Scientist: The target is Activator of Hsp90 ATPase homologue 1/2-like C-terminal domain-containing protein.

Target sequence: MGNDGELLITRIFDAPREIIFKLWTNPEYTKQWMGPREHPAVYVEQDLRPGGVWRTCLRAVDGSGDLWQNGVYHEIKEPEKLVFTFVWEGDNDLPHKENLVTIIFSEHEGKTKMIFKQSVFESVTQRDGHQYGWNSSFDRLVEHLARVSKSD

Starting minibinder: RRYTLKDLFRMNNSGAADRFAEELQRDPALRGYSRRGLMQAVIGVVQEVVRSDQPSYSLEEVQQMAVEELRK

The two are predicted to dock like this:
């Protein structure tokens, strides 16, 4: 049995770690990229300290409804590391088991290498769905960075 | 029961994913696919639903869209 309950995504972003870290940790910026294309974030709350709560609303682009998620920050080491818990808010057909997200940001040839880990999922199917959602969000982060570069 | 964009996305990101895959497999055309393969097809269905004017879908409509995704 491999790590079927773990999600691991590695991305390179064309910006310094300080910028990428701010995009994860300032609600005004996080709101601009967070969420998959079909459910972008419309609300972001981040009490950025160990024990602080975060909460995000993802809104379906067709108006069919909102999906809420929340968690608690465990570790914040600007600009290199974030650790926080993750749950979906909702009924019994959503994950009840709390996940842990660990994100490491390192320098990579003037850019940022981000290593994103989330665990433990209850099934490979659930993990694959999160992989889709996060990769869609990270694509939006890439697009955000491209827009900021052009406005320079 | 009818499914919206929100419902289909939630199924892919929730503990209900395996149960939904089992519901999809009640269509004989989908029975030969794994639960994981069916939920990957649902990702394609989500992307089609985003482009549609239709606000919700029956299970049969989702099954048909999944069949079309799997034929690609």
């Amino acid at each position: 049995m491999g790590n079927d309950g773990e999600l691991l995504i590695t991305r390179i972003f064309d910006a310094p770690r300080e910028i990428i870290f701010k995009l994860w940790t300032n609600p005004e910026y996080t709101k601009q990229w967070m969420g998959p294309r079909e459910h972008p974030a419309v609300y972001v709350e981040q009490d950025l300290r160990p024990g602080g709560v975060w909460r995000t609303c993802l809104r379906a682009v067709d108006g069919s409804g909102d999906l809420w998620q929340n968690g608690v920050y465990h570790e914040i080491k600007e600009p290199e590391k974030l650790v926080f818990t993750f749950v979906w808010e909702g009924d019994n057909d959503l994950p009840h088991k709390e996940n842990l997200v660990t994100i490491i940001f390192s320098e990579h040839e003037g850019k940022t290498k981000m290593i994103f880990k989330q665990s433990v999922f209850e099934s490979v199917t659930q993990r694959d769905g999160h992989q889709y959602g996060w990769n869609s969000s990270f694509d939006r982060l890439v697009e955000h960075l491209a827009r900021v570069s052009k406005s320079d | 029961r009818r499914y919206t964009l929100k419902d289909l996305f939630r199924m892919n990101n929730s503990g209900a994913a395996d149960r939904f895959a089992e519901e999809l497999q009640r269509d004989p055309a989908l029975r030969g696919y794994s639960r994981r393969g069916l939920m990957q097809a649902v990702i394609g269905v989500v992307q089609e639903v985003v482009r549609s004017d239709q606000p919700s879908y029956s299970l049969e409509e989702v099954q048909q869209m999944a069949v079309e995704e799997l034929r690609k």

Colleague: Every structure and outcome here is a computed prediction, not a measurement.

Scientist: Binder Ala16 grazes target Asp93. Is p.Ala16Gly predicted to bind tighter, looser or the same?

Colleague: Far looser, with no reliable pose. Glycine's flexibility may destabilize helix 2.

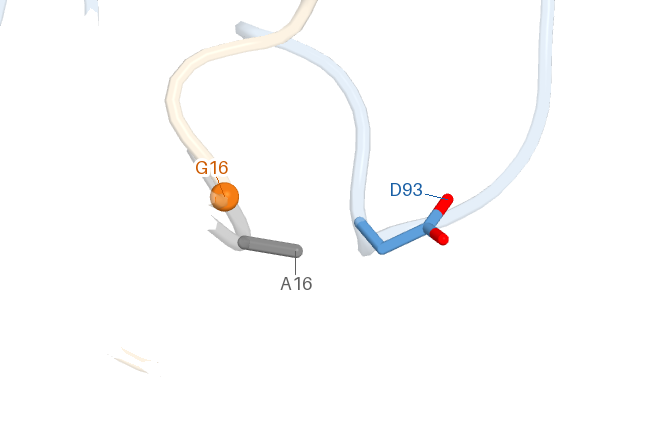
p.Ala16Gly overlaid on the starting pose near target Asp93, with the old residue gray, the new orange and the target blue. Each close-up shows one of several predicted models, with close polar atoms joined by dashes; a bond that most other predictions lack is treated as absent in the text.

Scientist: In binder helix 3, Gln47 brushes target Glu38 and Tyr132, and Val50 rests against that glutamate. Does p.Gln47Phe + p.Val50His make the binder stickier?

Colleague: No, it is predicted to be much less sticky, and its placement is uncertain. The rings may crowd the interface, but neither can be blamed alone.

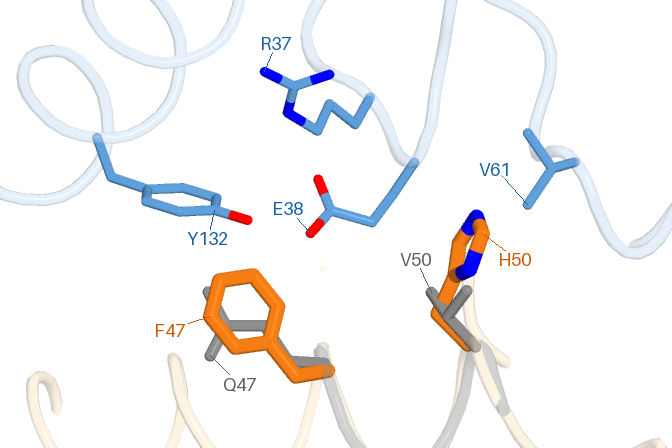
p.Gln47Phe + p.Val50His overlaid on the starting pose near target Glu38 and Tyr132.

Scientist: Binder Asn13, in helix 1, touches target Trp88, Gly129 and His130, hydrogen-bonding to the histidine's backbone. Does p.Asn13Gln improve binding?

Colleague: Yes, predicted binding improves greatly, making this the parent for further mutations. Glutamine keeps target Trp88 and His130, bonds to Gly129's backbone, and uses its own backbone to bond to Gln126. The extra reach probably suits this site.

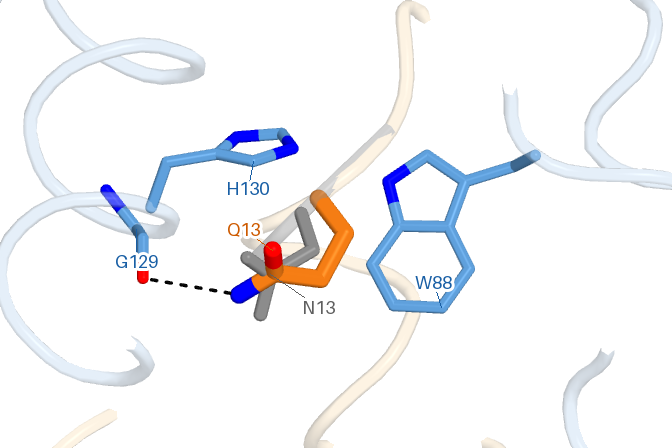
p.Asn13Gln beside target Trp88, Gly129 and His130.

Scientist: Binder Leu5, in helix 1, lies against target Glu38 and Asp62. How does p.Leu5Gln compare with the parent?

Colleague: Modelled binding is far weaker. Glutamine touches target Asp62 and hydrogen-bonds to His39, but both it and binder Val46 lose target Glu38. A polar bond apparently cannot replace leucine's packing.

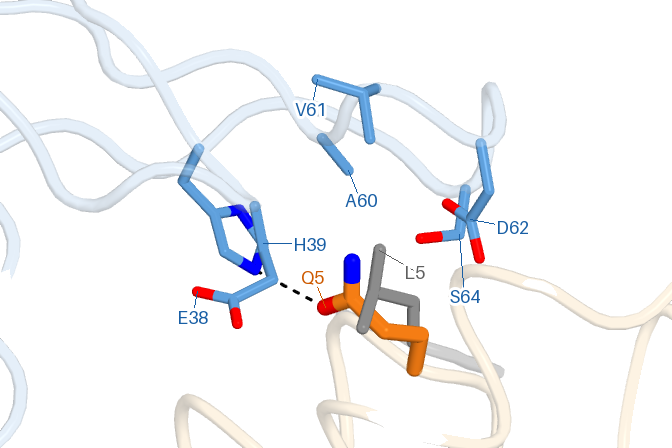
p.Leu5Gln among target Glu38, His39 and Asp62.

Scientist: Binder Val50 contacts target Glu38. What is the verdict on p.Val50Ala?

Colleague: Tighter in the prediction, so it is carried forward. Alanine keeps that contact, and binder Leu5 gains target Ala60. Target Thr125 gains binder Arg36 while slipping from binder Ala17. A smaller side chain may let the helices settle differently.

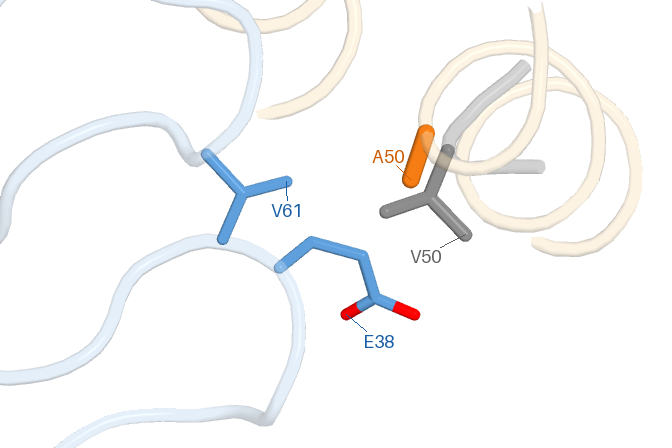
p.Val50Ala near target Glu38 and Val61.

Scientist: Binder Arg35, in helix 3, hardly reaches target Thr125. Is p.Arg35Ala stickier?

Colleague: No, it is computed to be about equally sticky, and the parent stays. Binder Arg10 gains target Trp88, but alanine remains marginal, suggesting this side chain contributes little here.

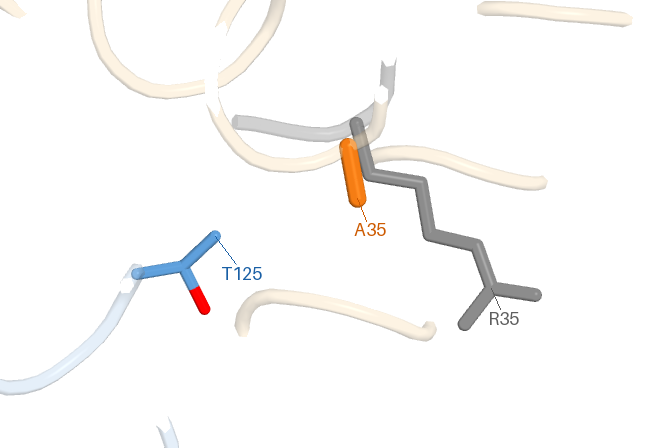
p.Arg35Ala near target Thr125.

Scientist: Binder Lys6, in helix 1, meets target Ser64, Gly65 and Leu67, with a backbone hydrogen bond to the serine. Does p.Lys6Arg help?

Colleague: No, predicted binding stays roughly level, so lysine remains. Arginine adds a bond to target Asp66's backbone and a salt bridge to Asp91, while binder Arg36 loses target Thr125. The cost of shedding water may offset the new bonds.

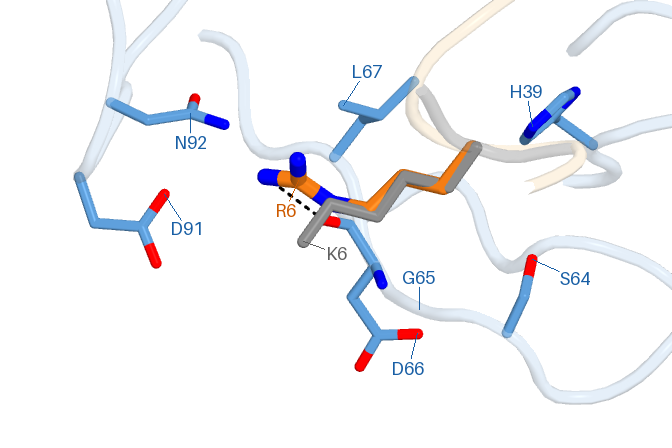
p.Lys6Arg with target Ser64, Asp66 and Asp91.

Scientist: Binder Ala50 sits against target Glu38. How does p.Ala50Thr compare?

Colleague: It is expected to bind more weakly. That contact persists, but binder Leu5 and Arg36 lose target Ala60 and Thr125, respectively. Threonine branches like valine and may be similarly too bulky.

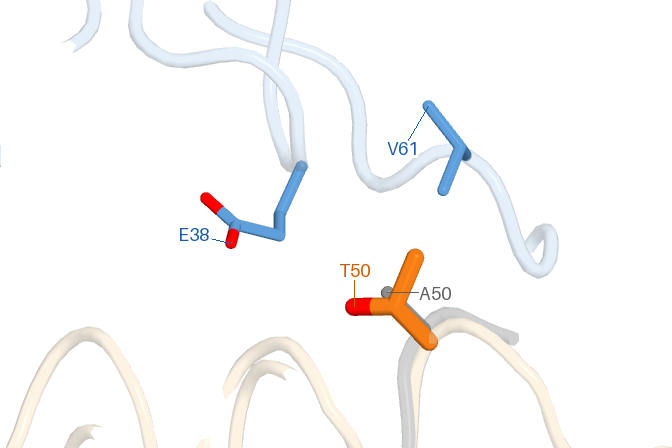
p.Ala50Thr near target Glu38 and Val61.

Scientist: Binder Lys6 contacts target Ser64, Gly65 and Leu67, while binder Ala17, in helix 2, skims target Thr125. Is p.Lys6Arg + p.Ala17Phe tighter, looser or the same?

Colleague: Tighter, by prediction, and both enter the parent. Arginine again reaches target Asp66 and Asp91, and phenylalanine leans on Thr125. Binder Met39 gains target Gly129, although binder Phe9 loses target Trp88, and binder Asp18 and Arg36 lose target Thr125. Since arginine alone changes little, the gain probably needs phenylalanine, alone or in partnership.

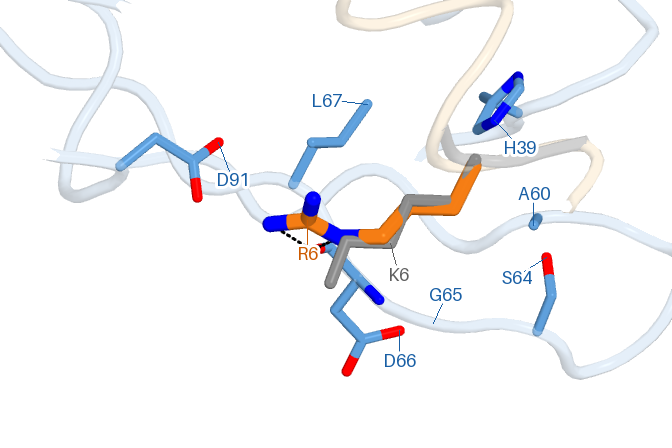
p.Lys6Arg among target Ser64, Asp66, Leu67 and Asp91.

Scientist: Binder Arg10, in helix 1, lies along target Leu67, Trp88 and Leu94 and pairs with Asp91. Is p.Arg10Asn stickier?

Colleague: No, far less sticky in the model. Of those partners, asparagine keeps only Leu94. It probably lacks both the length for packing and the charge for the salt bridge.

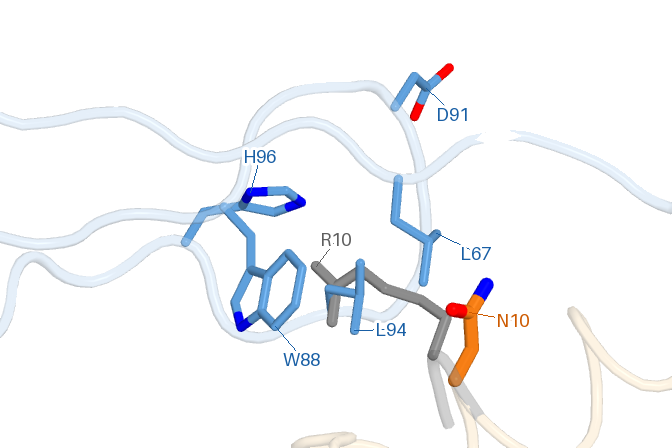
p.Arg10Asn with target Leu67, Trp88, Asp91 and Leu94.

Scientist: Binder Leu5 touches target Glu38, His39, Ala60 and Asp62, and binder Arg6 bonds to target Ser64, Asp66 and Asp91. Does p.Leu5Asn + p.Arg6Pro improve binding?

Colleague: No, predicted binding is much worse. Asparagine makes only a hydrogen bond to target Asp62, and proline keeps some packing but none of arginine's bonds. Either loss could matter.

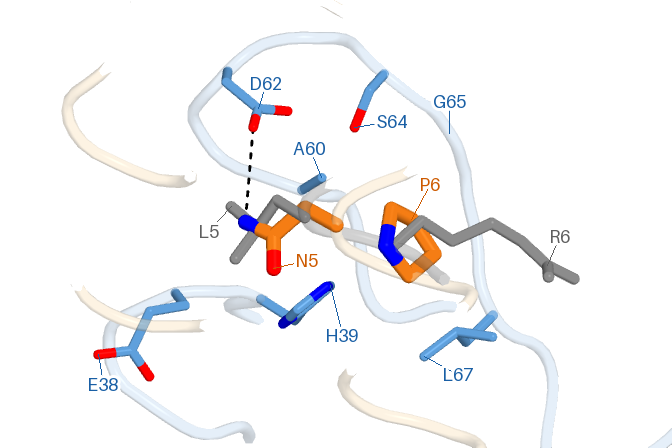
p.Leu5Asn + p.Arg6Pro near target Ala60, Asp62 and Ser64.

Scientist: Binder Gly15, in a loop, lightly touches target Pro95, Glu122 and Gln126. How does p.Gly15Asp bind relative to the parent?

Colleague: More weakly, the model predicts. Aspartate sits near target Glu122, where like charges probably repel, and binder Ser14 loses target Leu94.

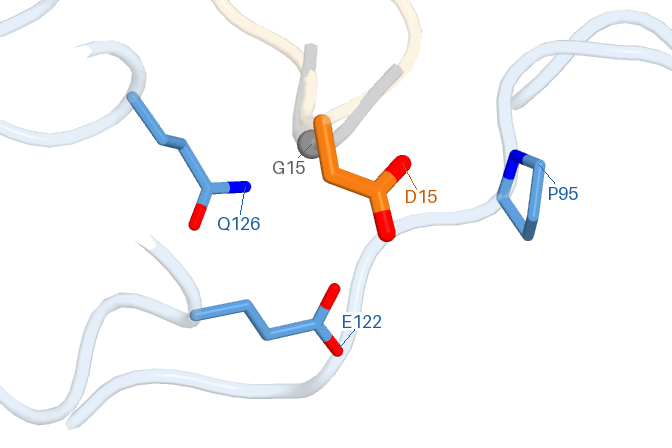
p.Gly15Asp near target Pro95, Glu122 and Gln126.

Scientist: Binder Arg36, in helix 3, contacts target Val124 and salt-bridges to Asp128, close to the target's positive Arg127. What is the verdict on p.Arg36Val?

Colleague: Looser, as modelled. Valine scarcely reaches the target, so losing the bridge and packing seems to outweigh any relief from repulsion.

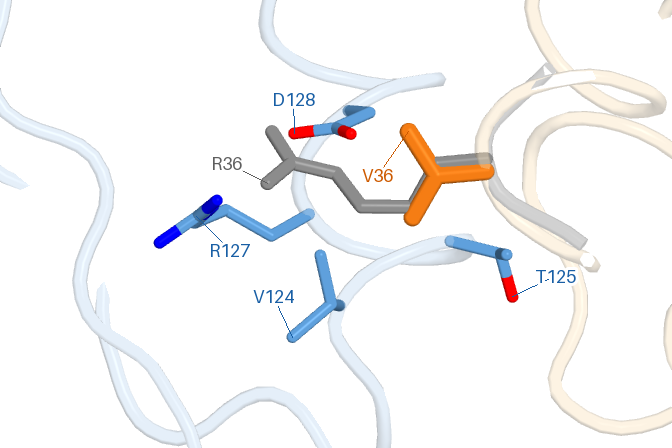
p.Arg36Val with target Val124, Arg127 and Asp128.

Scientist: Binder Gln47 now rests on target Tyr132. Does p.Gln47Ile make the binder stickier?

Colleague: No, it is predicted to be far less sticky. No trustworthy pose emerges, so contacts cannot explain why.

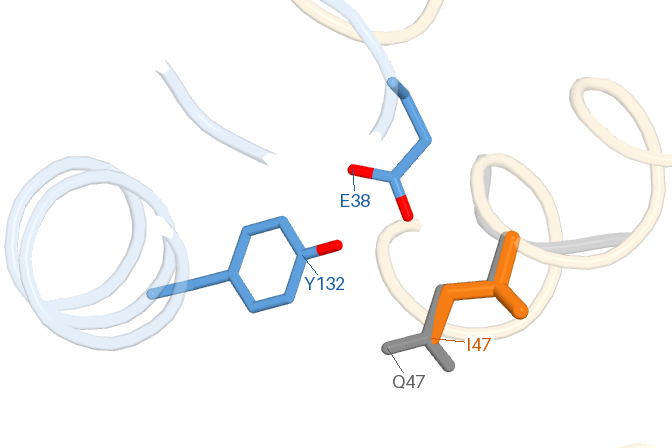
p.Gln47Ile overlaid on the parent's pose near target Glu38 and Tyr132.

Scientist: Binder Ile43, in helix 3, also meets target Tyr132. Does p.Ile43Leu help?

Colleague: No, computed binding worsens. Leucine keeps the tyrosine, but binder Met39 loses target Gly129. The altered branching may disturb neighbouring packing.

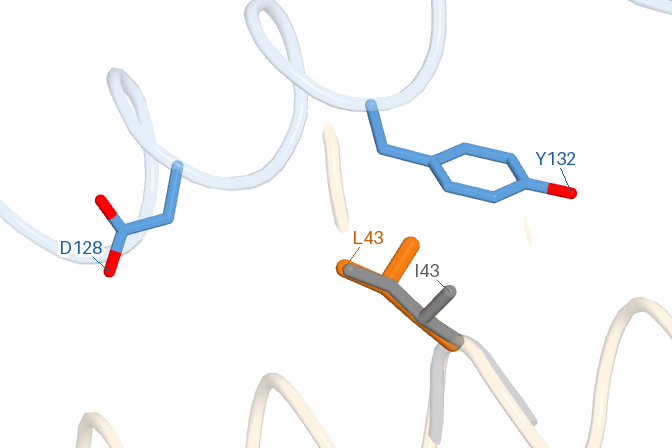
p.Ile43Leu near target Asp128 and Tyr132.

Scientist: Binder Arg6 and Arg10 both touch target Leu67 and pair with Asp91. How does p.Arg6Met + p.Arg10Lys compare?

Colleague: Predicted binding is far weaker. Methionine packs broadly but lacks the bond to target Asp66, and lysine touches only target Leu94. Losing both salt bridges is a plausible cause, though the mutations' effects cannot be separated.

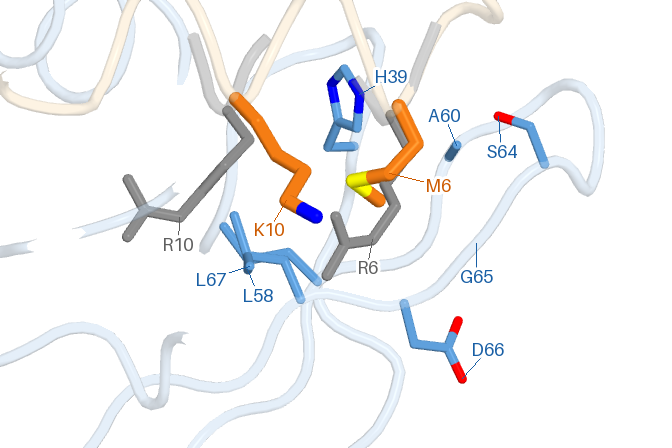
p.Arg6Met + p.Arg10Lys with target Ser64, Asp66 and Leu67.

Scientist: Binder Leu5 sits among target Glu38, His39, Ala60 and Asp62. Is p.Leu5Tyr tighter, looser or the same?

Colleague: Far looser in the prediction, without a dependable pose. Tyrosine may be too large for this niche.

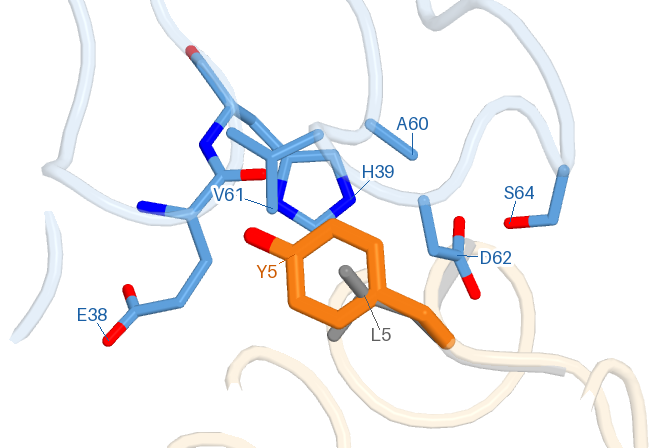
p.Leu5Tyr overlaid on the parent's pose near target Glu38, His39 and Asp62.

Scientist: Binder Arg35 still grazes target Thr125. Does p.Arg35Ala make the current parent stickier?

Colleague: Yes, it is predicted to be stickier, and it is kept. Alanine remains peripheral, but binder Phe9 regains target Trp88, and binder Asp18 regains its hydrogen bond to target Thr125. Both contacts disappear with p.Lys6Arg + p.Ala17Phe, which may explain why the mutation helps this parent and not the earlier one.

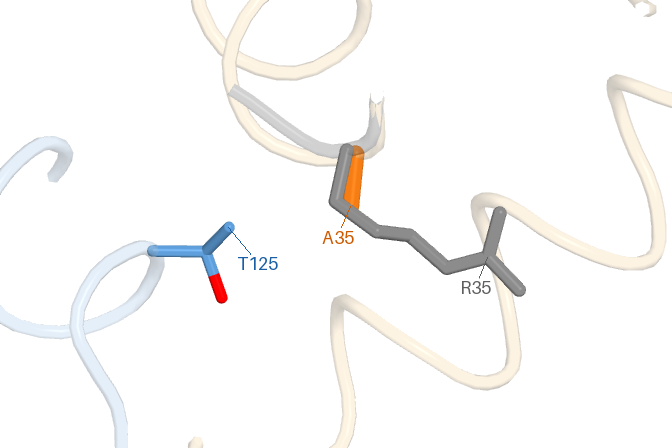
p.Arg35Ala beside target Thr125.

Scientist: Which design is best overall?

Colleague: The one carrying p.Lys6Arg + p.Asn13Gln + p.Ala17Phe + p.Arg35Ala + p.Val50Ala, predicted to bind far better than the start, with a confidently modelled interface.

Its sequence: RRYTLRDLFRMNQSGAFDRFAEELQRDPALRGYSARGLMQAVIGVVQEVARSDQPSYSLEEVQQMAVEELRK

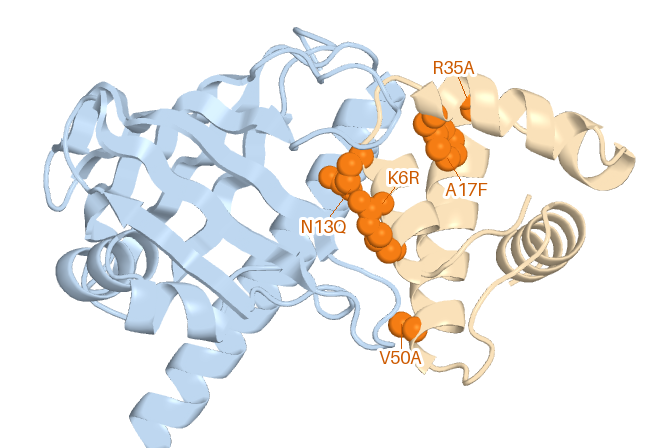
The whole final complex, with the target pale blue, the binder pale orange and side chains that differ from the start as orange spheres.

Scientist: What does this target want from a binder?

Colleague: On binder helix 1, the predictions favor a medium-sized hydrophobic Leu5 beside target His39 and Ala60, long positive Arg6 and Arg10 reaching target Asp91, and Gln13 hydrogen-bonding around target Gly129 and His130. Binder Phe9 packs broadly, though it is never varied.

On binder helices 2 and 3, they favor Phe17 against target Thr125, at least alongside binder Arg6, then Arg36 paired with target Asp128, and Ile43 and Gln47 near target Tyr132. Small alanine suits binder position 50 and, depending on the parent, 35.

They disfavor polar or bulky residues at binder position 5, shortening at 10 or 36, negative charge at 15, glycine at 16 and branching at 50.